Designing a minibinder for a Bacillaceae acylphosphatase

Target, acylphosphatase from Bacillaceae: MGIGLWKEVIDVKRYHAIVSGRVQGVGFRFQAQMNAQTHDLTGWVRNKSNGDVELEIQGDPKNIETFFESLHTLRFPAKIKHIEQNEKEPLPHEKKFVIYH

Starting minibinder: MSREEKIRAYLERFKKHNEKNLRIAKEKGMPKEAFIDIFLDFAEGLKRIKKEFNVSEELYLDFYIQLYELLLFFLQ

In silico complex, binder last:
């Protein structure tokens, strides 16, 4: 009984995002992976042929908020112009945050 | 600052950011592939800087070699 109550306070969300700007060739994917791992988030990140970075991120909504805030920290030479994000259904068995090539 | 001095300062900061990512990968005990991925990402970034700022071939190659030397240092 008590275990179920505290577990219900912790929910899981998933987002898809497209990040545009000077975001390829600047260590962005590695930074995203490290930030996701630090905050116990799962998902993936990849470079798109149009110069954008695409990612999906899943976990505790507060940690996801921190993850996106960390992307807005200007880490020279990266510069984000825009992030478009949309909520998606969580995946039940995702264990890692991976860089796709 | 002159144009050349600004470009060189930019490239030094760019190299330092690459080194920081390699150091994090080493601290995390990541596999060799992660170090190579960091290098290749920054090598592509250096190529973009060369085009954007019209960097001389000599200066470009100098920094490319420096990025590669950092990779080798962290892989030993």
């Amino acid at each position: 009984m008590g275990i179920g109550l505290w577990k219900e306070v912790i929910d899981v969300k998933r987002y898809h995002a497209i990040v545009s700007g000077r975001v390829q060739g600047v260590g962005f994917r590695f930074q995203a992976q490290m930030n996701a791992q630090t905050h116990d988030l799962t998902g993936w990140v990849r470079n798109k042929s149009n110069g954008d970075v695409e990612l999906e991120i899943q976990g505790d909504p507060k940690n996801i908020e921190t993850f996106f805030e960390s992307l807005h920290t200007l880490r020279f030479p990266a510069k984000i112009k825009h992030i478009e994000q949309n909520e998606k259904e969580p995946l039940p068995h995702e264990k890692k945050f991976v860089i796709y090539h | 600052m002159s144009r050349e001095e600004k470009i060189r300062a930019y490239l030094e900061r760019f190299k330092k950011h690459n080194e920081k990512n390699l150091r994090i990968a080493k601290e995390k005990g990541m596999p060799k592939e992660a170090f190579i991925d960091i290098f290749l990402d920054f090598a592509e970034g250096l190529k973009r800087i060369k085009k954007e700022f019209n960097v001389s071939e000599e200066l470009y190659l100098d920094f490319y070699i420096q990025l590669y030397e950092l990779l080798l240092f962290f892989l030993q």

All structures and binding outcomes here come from computed predictions, not measurements.

The starting binder is the first working design. What does the replacement Asn21Arg, in its first helix, do?

Result: A large predicted loss. Asn21 rests against target Phe30 and hydrogen-bonds to target Gln31, whereas the variant cannot be placed reliably. A long, charged side chain probably fits poorly beside that aromatic ring.

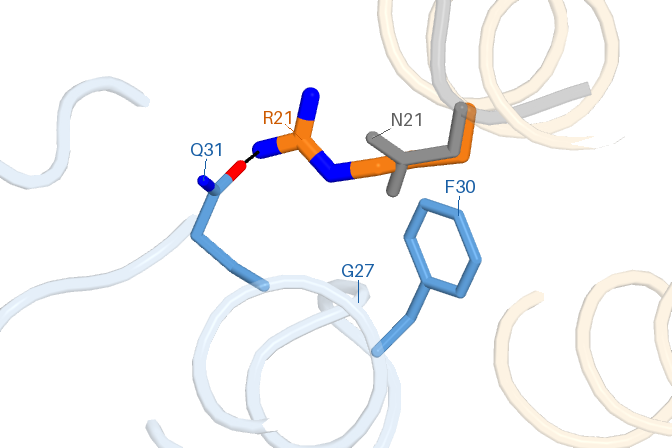
Asn21Arg, with the old side chain gray, the new one orange, and target Gly27, Phe30 and Gln31 blue. Dashes in these pictures mark polar contacts in a single prediction; the discussion ignores those that don't recur across predictions.

How does Tyr10His, earlier in the same helix, fare?

Result: Predicted affinity decreases sharply. Tyr10 lies against target Phe76, and with histidine the docking becomes uncertain. The smaller, more polar ring may be a poor partner for phenylalanine.

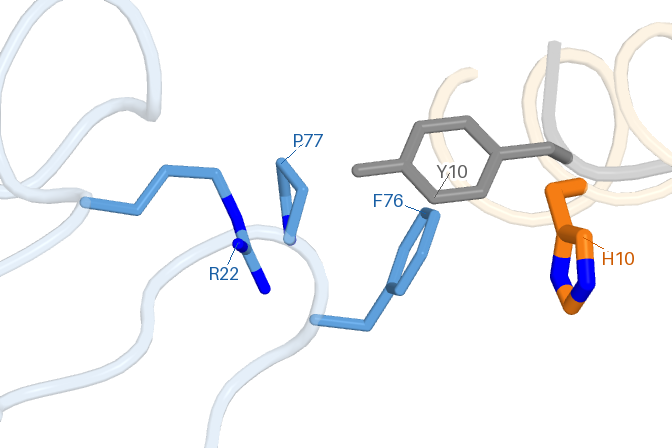
Tyr10His, overlaid on the working design's pose, with target Arg22, Phe76 and Pro77.

What happens when Tyr10Asn and Arg13Asn are combined with Arg48Lys in the second helix?

Result: The modelled interface deteriorates badly. Binder Tyr10 and Arg13 both cover target Phe76, while Arg48 hydrogen-bonds to target Gln24. No dependable complex emerges for the variant. Two short amides plausibly leave Phe76 exposed, but the three effects cannot be separated.

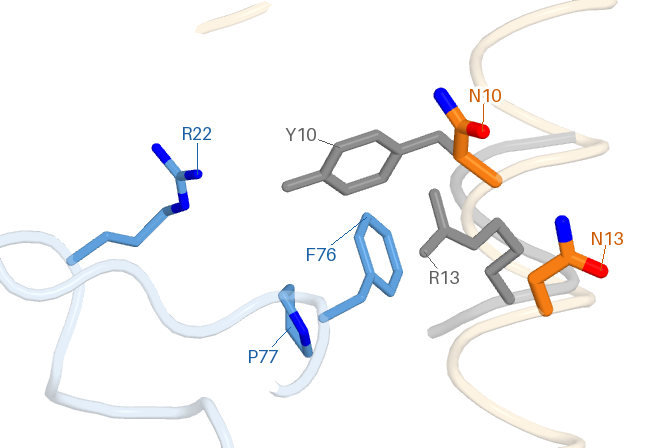
Tyr10Asn and Arg13Asn, superimposed on the working design's pose, with target Arg22, Phe76 and Pro77.

What follows from His17Phe in the first helix?

Result: A predicted gain. His17 hydrogen-bonds to the backbone of target Val26 and Phe76 and touches Phe76 and Pro77. Phe17 gives up those bonds and sits against target Gln31 and Pro77, suggesting that nonpolar packing is worth more here. This variant becomes the working design.

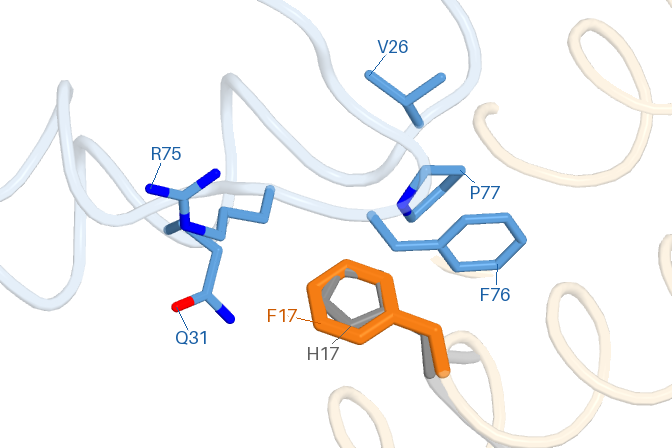
His17Phe among target Val26, Gln31, Arg75, Phe76 and Pro77.

How does the working design respond to Lys20Met, a turn further along?

Result: Predicted affinity is essentially unchanged. Neither side chain makes lasting contact with the target, so removing the charge seems to matter little. Lys20 stays.

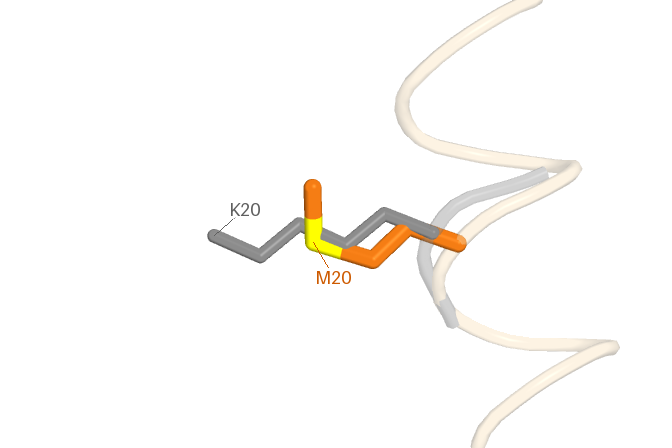
Lys20Met, with no target residue near enough to draw.

What is the effect of Met30Tyr, in the loop after the binder's first helix?

Result: The modelled interface holds level. Methionine touches target Phe30 and Met34. Tyrosine keeps Phe30, trades Met34 for Gln33 and Gln37, and hydrogen-bonds to Gln37, while binder Phe17 loses touch with target Gln31. These changes may offset one another, and the replacement is not adopted.

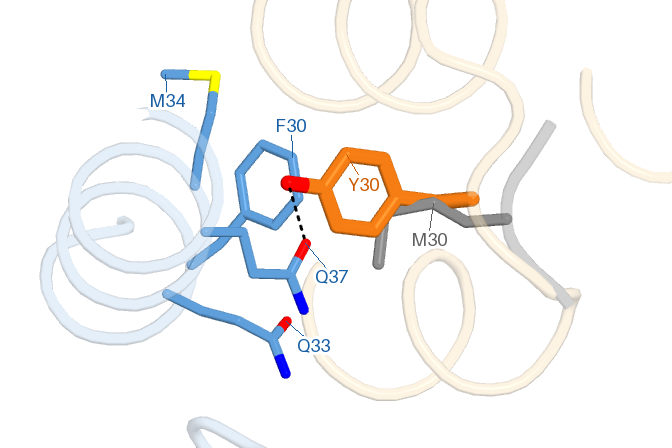
Met30Tyr beside target Phe30, Gln33, Met34 and Gln37.

How does Tyr10Phe fare alongside Asp41Asn and Phe42Tyr in the second helix?

Result: The predicted loss is large, and the variant's position on the target is uncertain. In the working design, Asp41 hydrogen-bonds to the backbone of target Gly25 and Gly27 and forms a salt bridge with target Arg29. Asparagine lacks the charge for that bridge. However, removing a hydroxyl near target Phe76, or adding one where Phe42 meets target Val26 and Gly27, could also contribute.

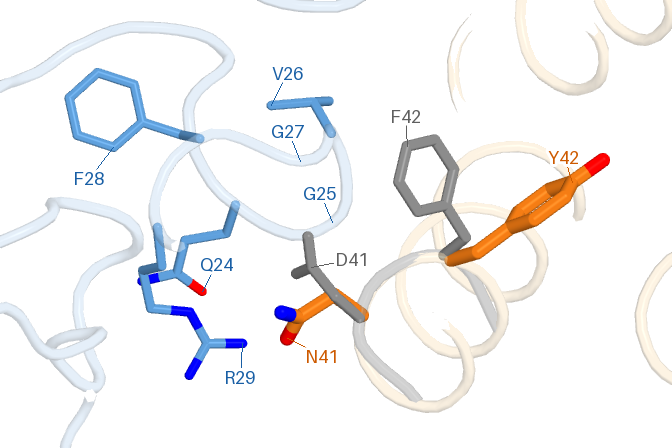
Asp41Asn and Phe42Tyr, overlaid on the working design's pose, with target residues Gln24 through Arg29.

What comes of Asn21Phe together with Leu61Ile and Phe73Tyr in the third helix?

Result: Predicted affinity decreases. Phe21 contacts target Gly27, Phe30 and Gln31 but cannot keep asparagine's hydrogen bond. Binder Phe17 loses Gln31, though binder Glu52 gains a salt bridge to target Arg22. The new ring may crowd its neighbor, or the third-helix replacements, which make no steady target contact, may disturb the binder's fold.

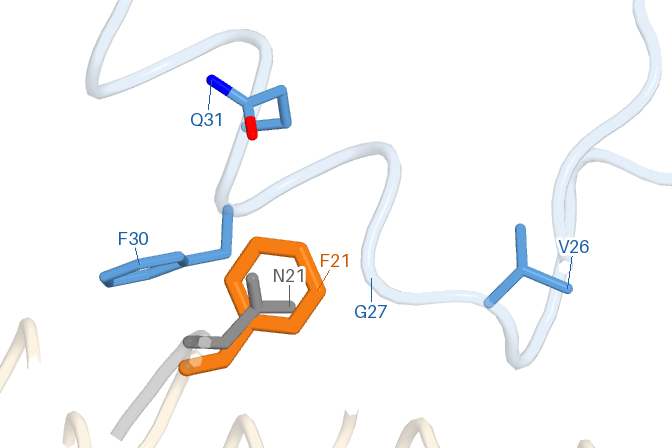
Asn21Phe with target Val26, Gly27, Phe30 and Gln31.

What do Arg13Trp, Phe42Tyr and Gly45Tyr do together?

Result: The modelled interface deteriorates severely, leaving no trustworthy arrangement. Binder Arg13 lies on target Phe76, Phe42 on target Val26 and Gly27, and Gly45 only grazes target Gly25. Every replacement adds bulk, so crowding is plausible, though no single one can be blamed.

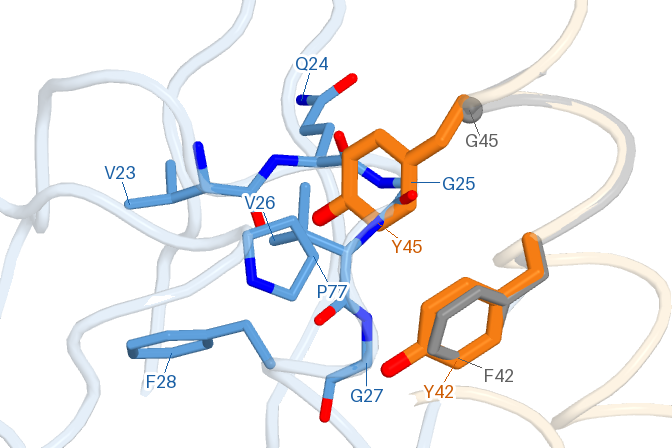
Phe42Tyr and Gly45Tyr, superimposed on the working design's pose, with target residues Val23 through Phe28 and Pro77.

What does Asn21Leu do by itself?

Result: Neither a predicted gain nor a loss. Leucine nestles against target Gly27, Phe30 and Gln31, but the hydrogen bond to Gln31 goes, as does binder Ile24's contact with target Met34. The added packing apparently just covers the cost. The working design is unchanged.

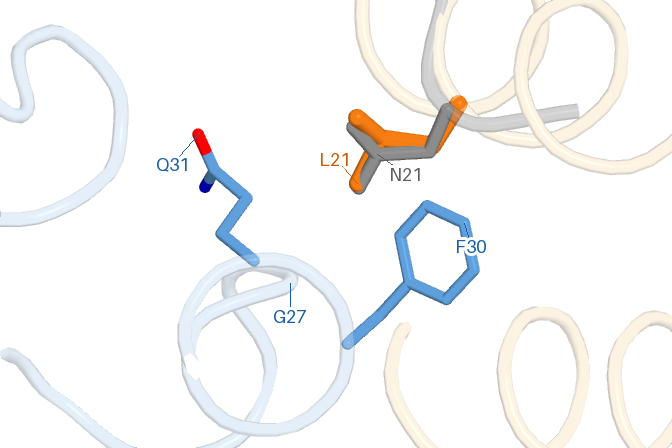
Asn21Leu next to target Gly27, Phe30 and Gln31.

What if Asn21Leu and Met30Tyr are joined by Ile38Leu in the second helix?

Result: Predicted affinity increases. Leu21 again meets target Gly27, Phe30 and Gln31. Tyr30 now retains target Met34 as well as Phe30 while hydrogen-bonding to Gln37. Leu38 touches target Phe30 as isoleucine did, and binder Ile24 loses that contact.

The three may fit around the target's ring better as a set. The first two were neutral singly, but Ile38Leu is untested alone, so the credit cannot be divided. All three enter the working design.

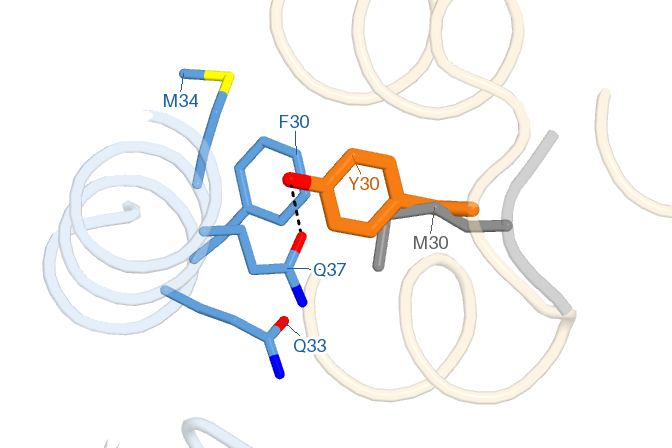
Met30Tyr in the combined variant, with target Phe30, Gln33, Met34 and Gln37.

How does this working design take Phe17Gln, Leu21Asn and Tyr30Phe?

Result: A predicted loss. Gln17 keeps target Pro77 but not Gln31. Asn21 recovers its hydrogen bond to Gln31 but loses target Gly27. The binder's new Phe30 still touches target Phe30 and Met34, yet has no hydroxyl to bond with Gln37. Binder Ile24 returns to target Phe30, which seemingly does not offset these combined losses.

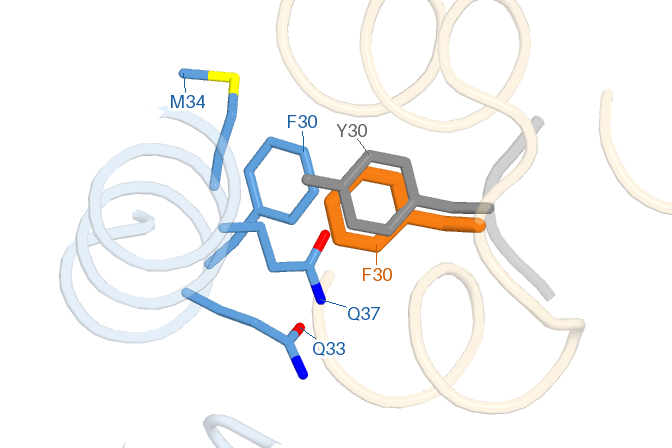
Binder Tyr30Phe with target Phe30, Gln33, Met34 and Gln37.

What is the effect of Arg48Ile in the second helix?

Result: Predicted affinity stays about the same. Arg48 leans on target Gln24 and hydrogen-bonds to it, whereas isoleucine hardly reaches it. That bond appears to contribute little. Arg48 is retained.

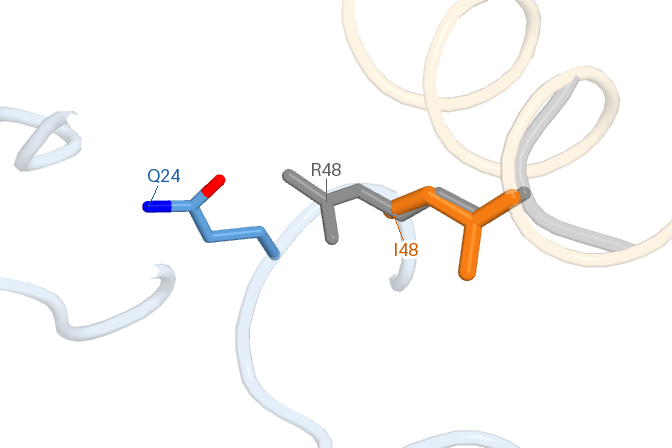
Arg48Ile near target Gln24.

And what of Arg48Phe?

Result: The modelled interface shows no real change. The ring rests against target Gln24 without a hydrogen bond, again suggesting a tolerant position. The working design keeps arginine.

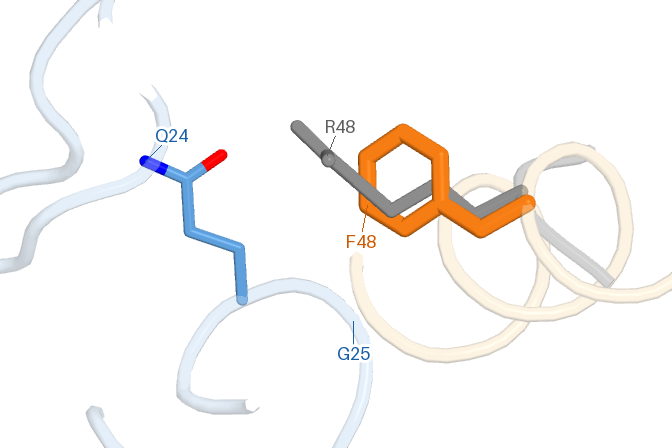
Arg48Phe near target Gln24 and Gly25.

What happens with Tyr10Leu, Leu21Phe and Ile24Thr, all in the first helix?

Result: Predicted affinity decreases steeply. Each new side chain keeps its predecessor's target partners: Phe76 for Leu10; Gly27, Phe30 and Gln31 for Phe21; and Met34 for Thr24. Binder Tyr30 no longer packs against target Gln37, but the contacts do not explain so large a drop.

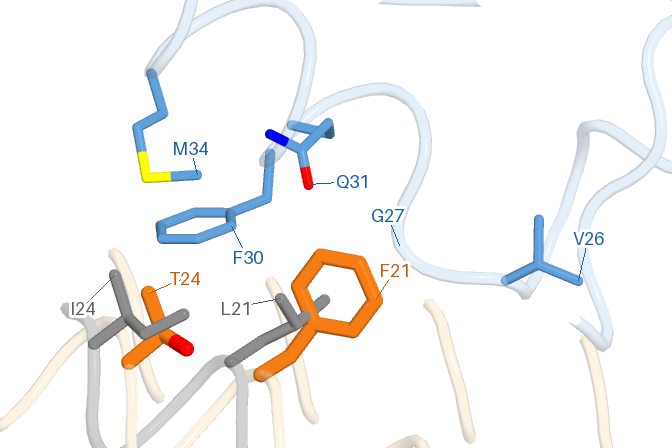
Leu21Phe and Ile24Thr with target Val26, Gly27, Phe30, Gln31 and Met34.

How does Phe42Ile, in the second helix, fare?

Result: The modelled interface deteriorates. Phe42 covers target Val26 and Gly27, while the shorter, branched isoleucine makes no lasting target contact. Binder Phe17 picks up both residues, and Asp41 adds a hydrogen bond to the Val26 backbone.

Meanwhile, binder Phe14, Leu21 and Tyr30 lose their packing against target Pro77, Gly27 and Gln37, respectively. The ring at position 42 therefore seems to help seat the wider interface. Phe42 stays.

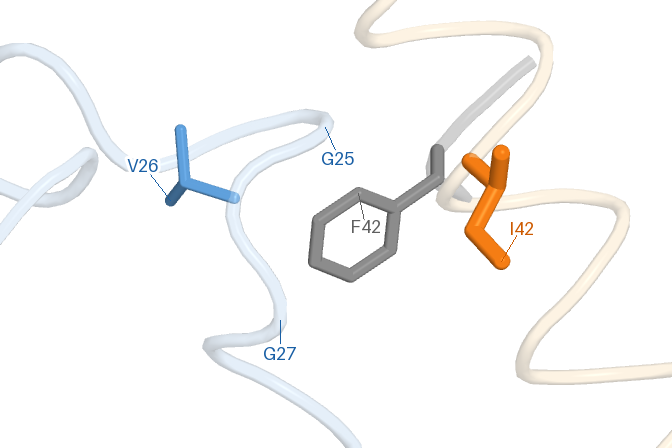
Phe42Ile beside target Gly25, Val26 and Gly27.

What results from Phe17Arg with Leu61Ile and Phe63Glu in the third helix?

Result: A large predicted loss. Arg17 gives up phenylalanine's contacts with target Gln31 and Pro77, and binder Leu21 and Tyr30 slip from target Gly27 and Gln37. Positions 61 and 63 have no steady target partners before or after. A charge at 17 may be unwelcome, but glutamate at 63 could also unsettle the binder's fold.

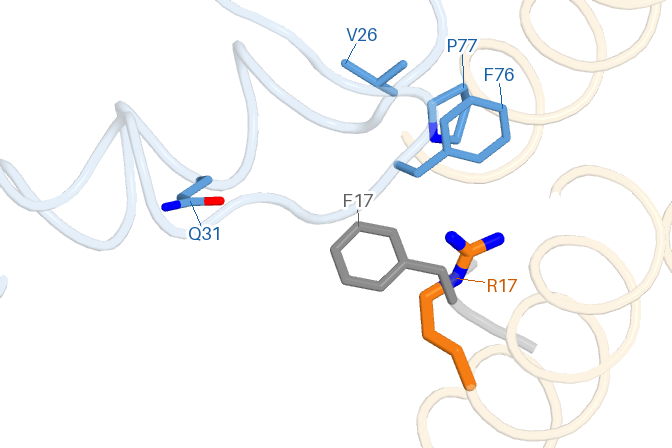
Phe17Arg with target Val26, Gln31, Phe76 and Pro77.

The best design overall carries His17Phe, Asn21Leu, Met30Tyr and Ile38Leu. It shows a large predicted gain over the start, with a confidently modelled interface.

Final minibinder: MSREEKIRAYLERFKKFNEKLLRIAKEKGYPKEAFIDLFLDFAEGLKRIKKEFNVSEELYLDFYIQLYELLLFFLQ

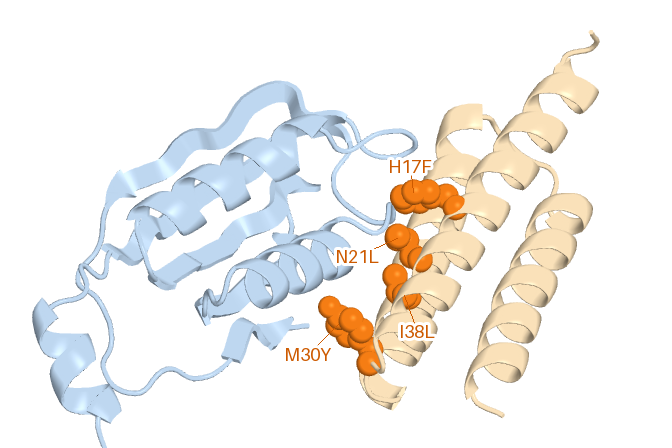
The final complex, with the target pale blue, the binder pale orange, and side chains that differ from the start as orange spheres.

On this target, the predictions favor nonpolar cover for two patches. Around target Phe76 and Pro77, that comes from binder Tyr10, Arg13, Phe14 and Phe17, with phenylalanine preferred to histidine at 17. Around target Phe30 and Met34, they favor Leu21, Tyr30 and Leu38 as a set, supported by Ile24, Ala25 and Lys28, with the tyrosine hydroxyl reaching target Gln37.

At the target's Gly25 to Gly27 loop, they favor the aromatic Phe42. Beside it, binder Asp41 supplies backbone hydrogen bonds and a salt bridge to target Arg29, and seems worth keeping, although it is never replaced alone. Positions 20 and 48 tolerate the nonpolar replacements tried, without predicted benefit.

The clearest things to avoid are arginine at 21, histidine at 10 and isoleucine at 42. Glutamine or arginine at 17, phenylalanine at 21, and tyrosine at 42 or 45 are also suspect, but their predicted losses come only in combination with other replacements.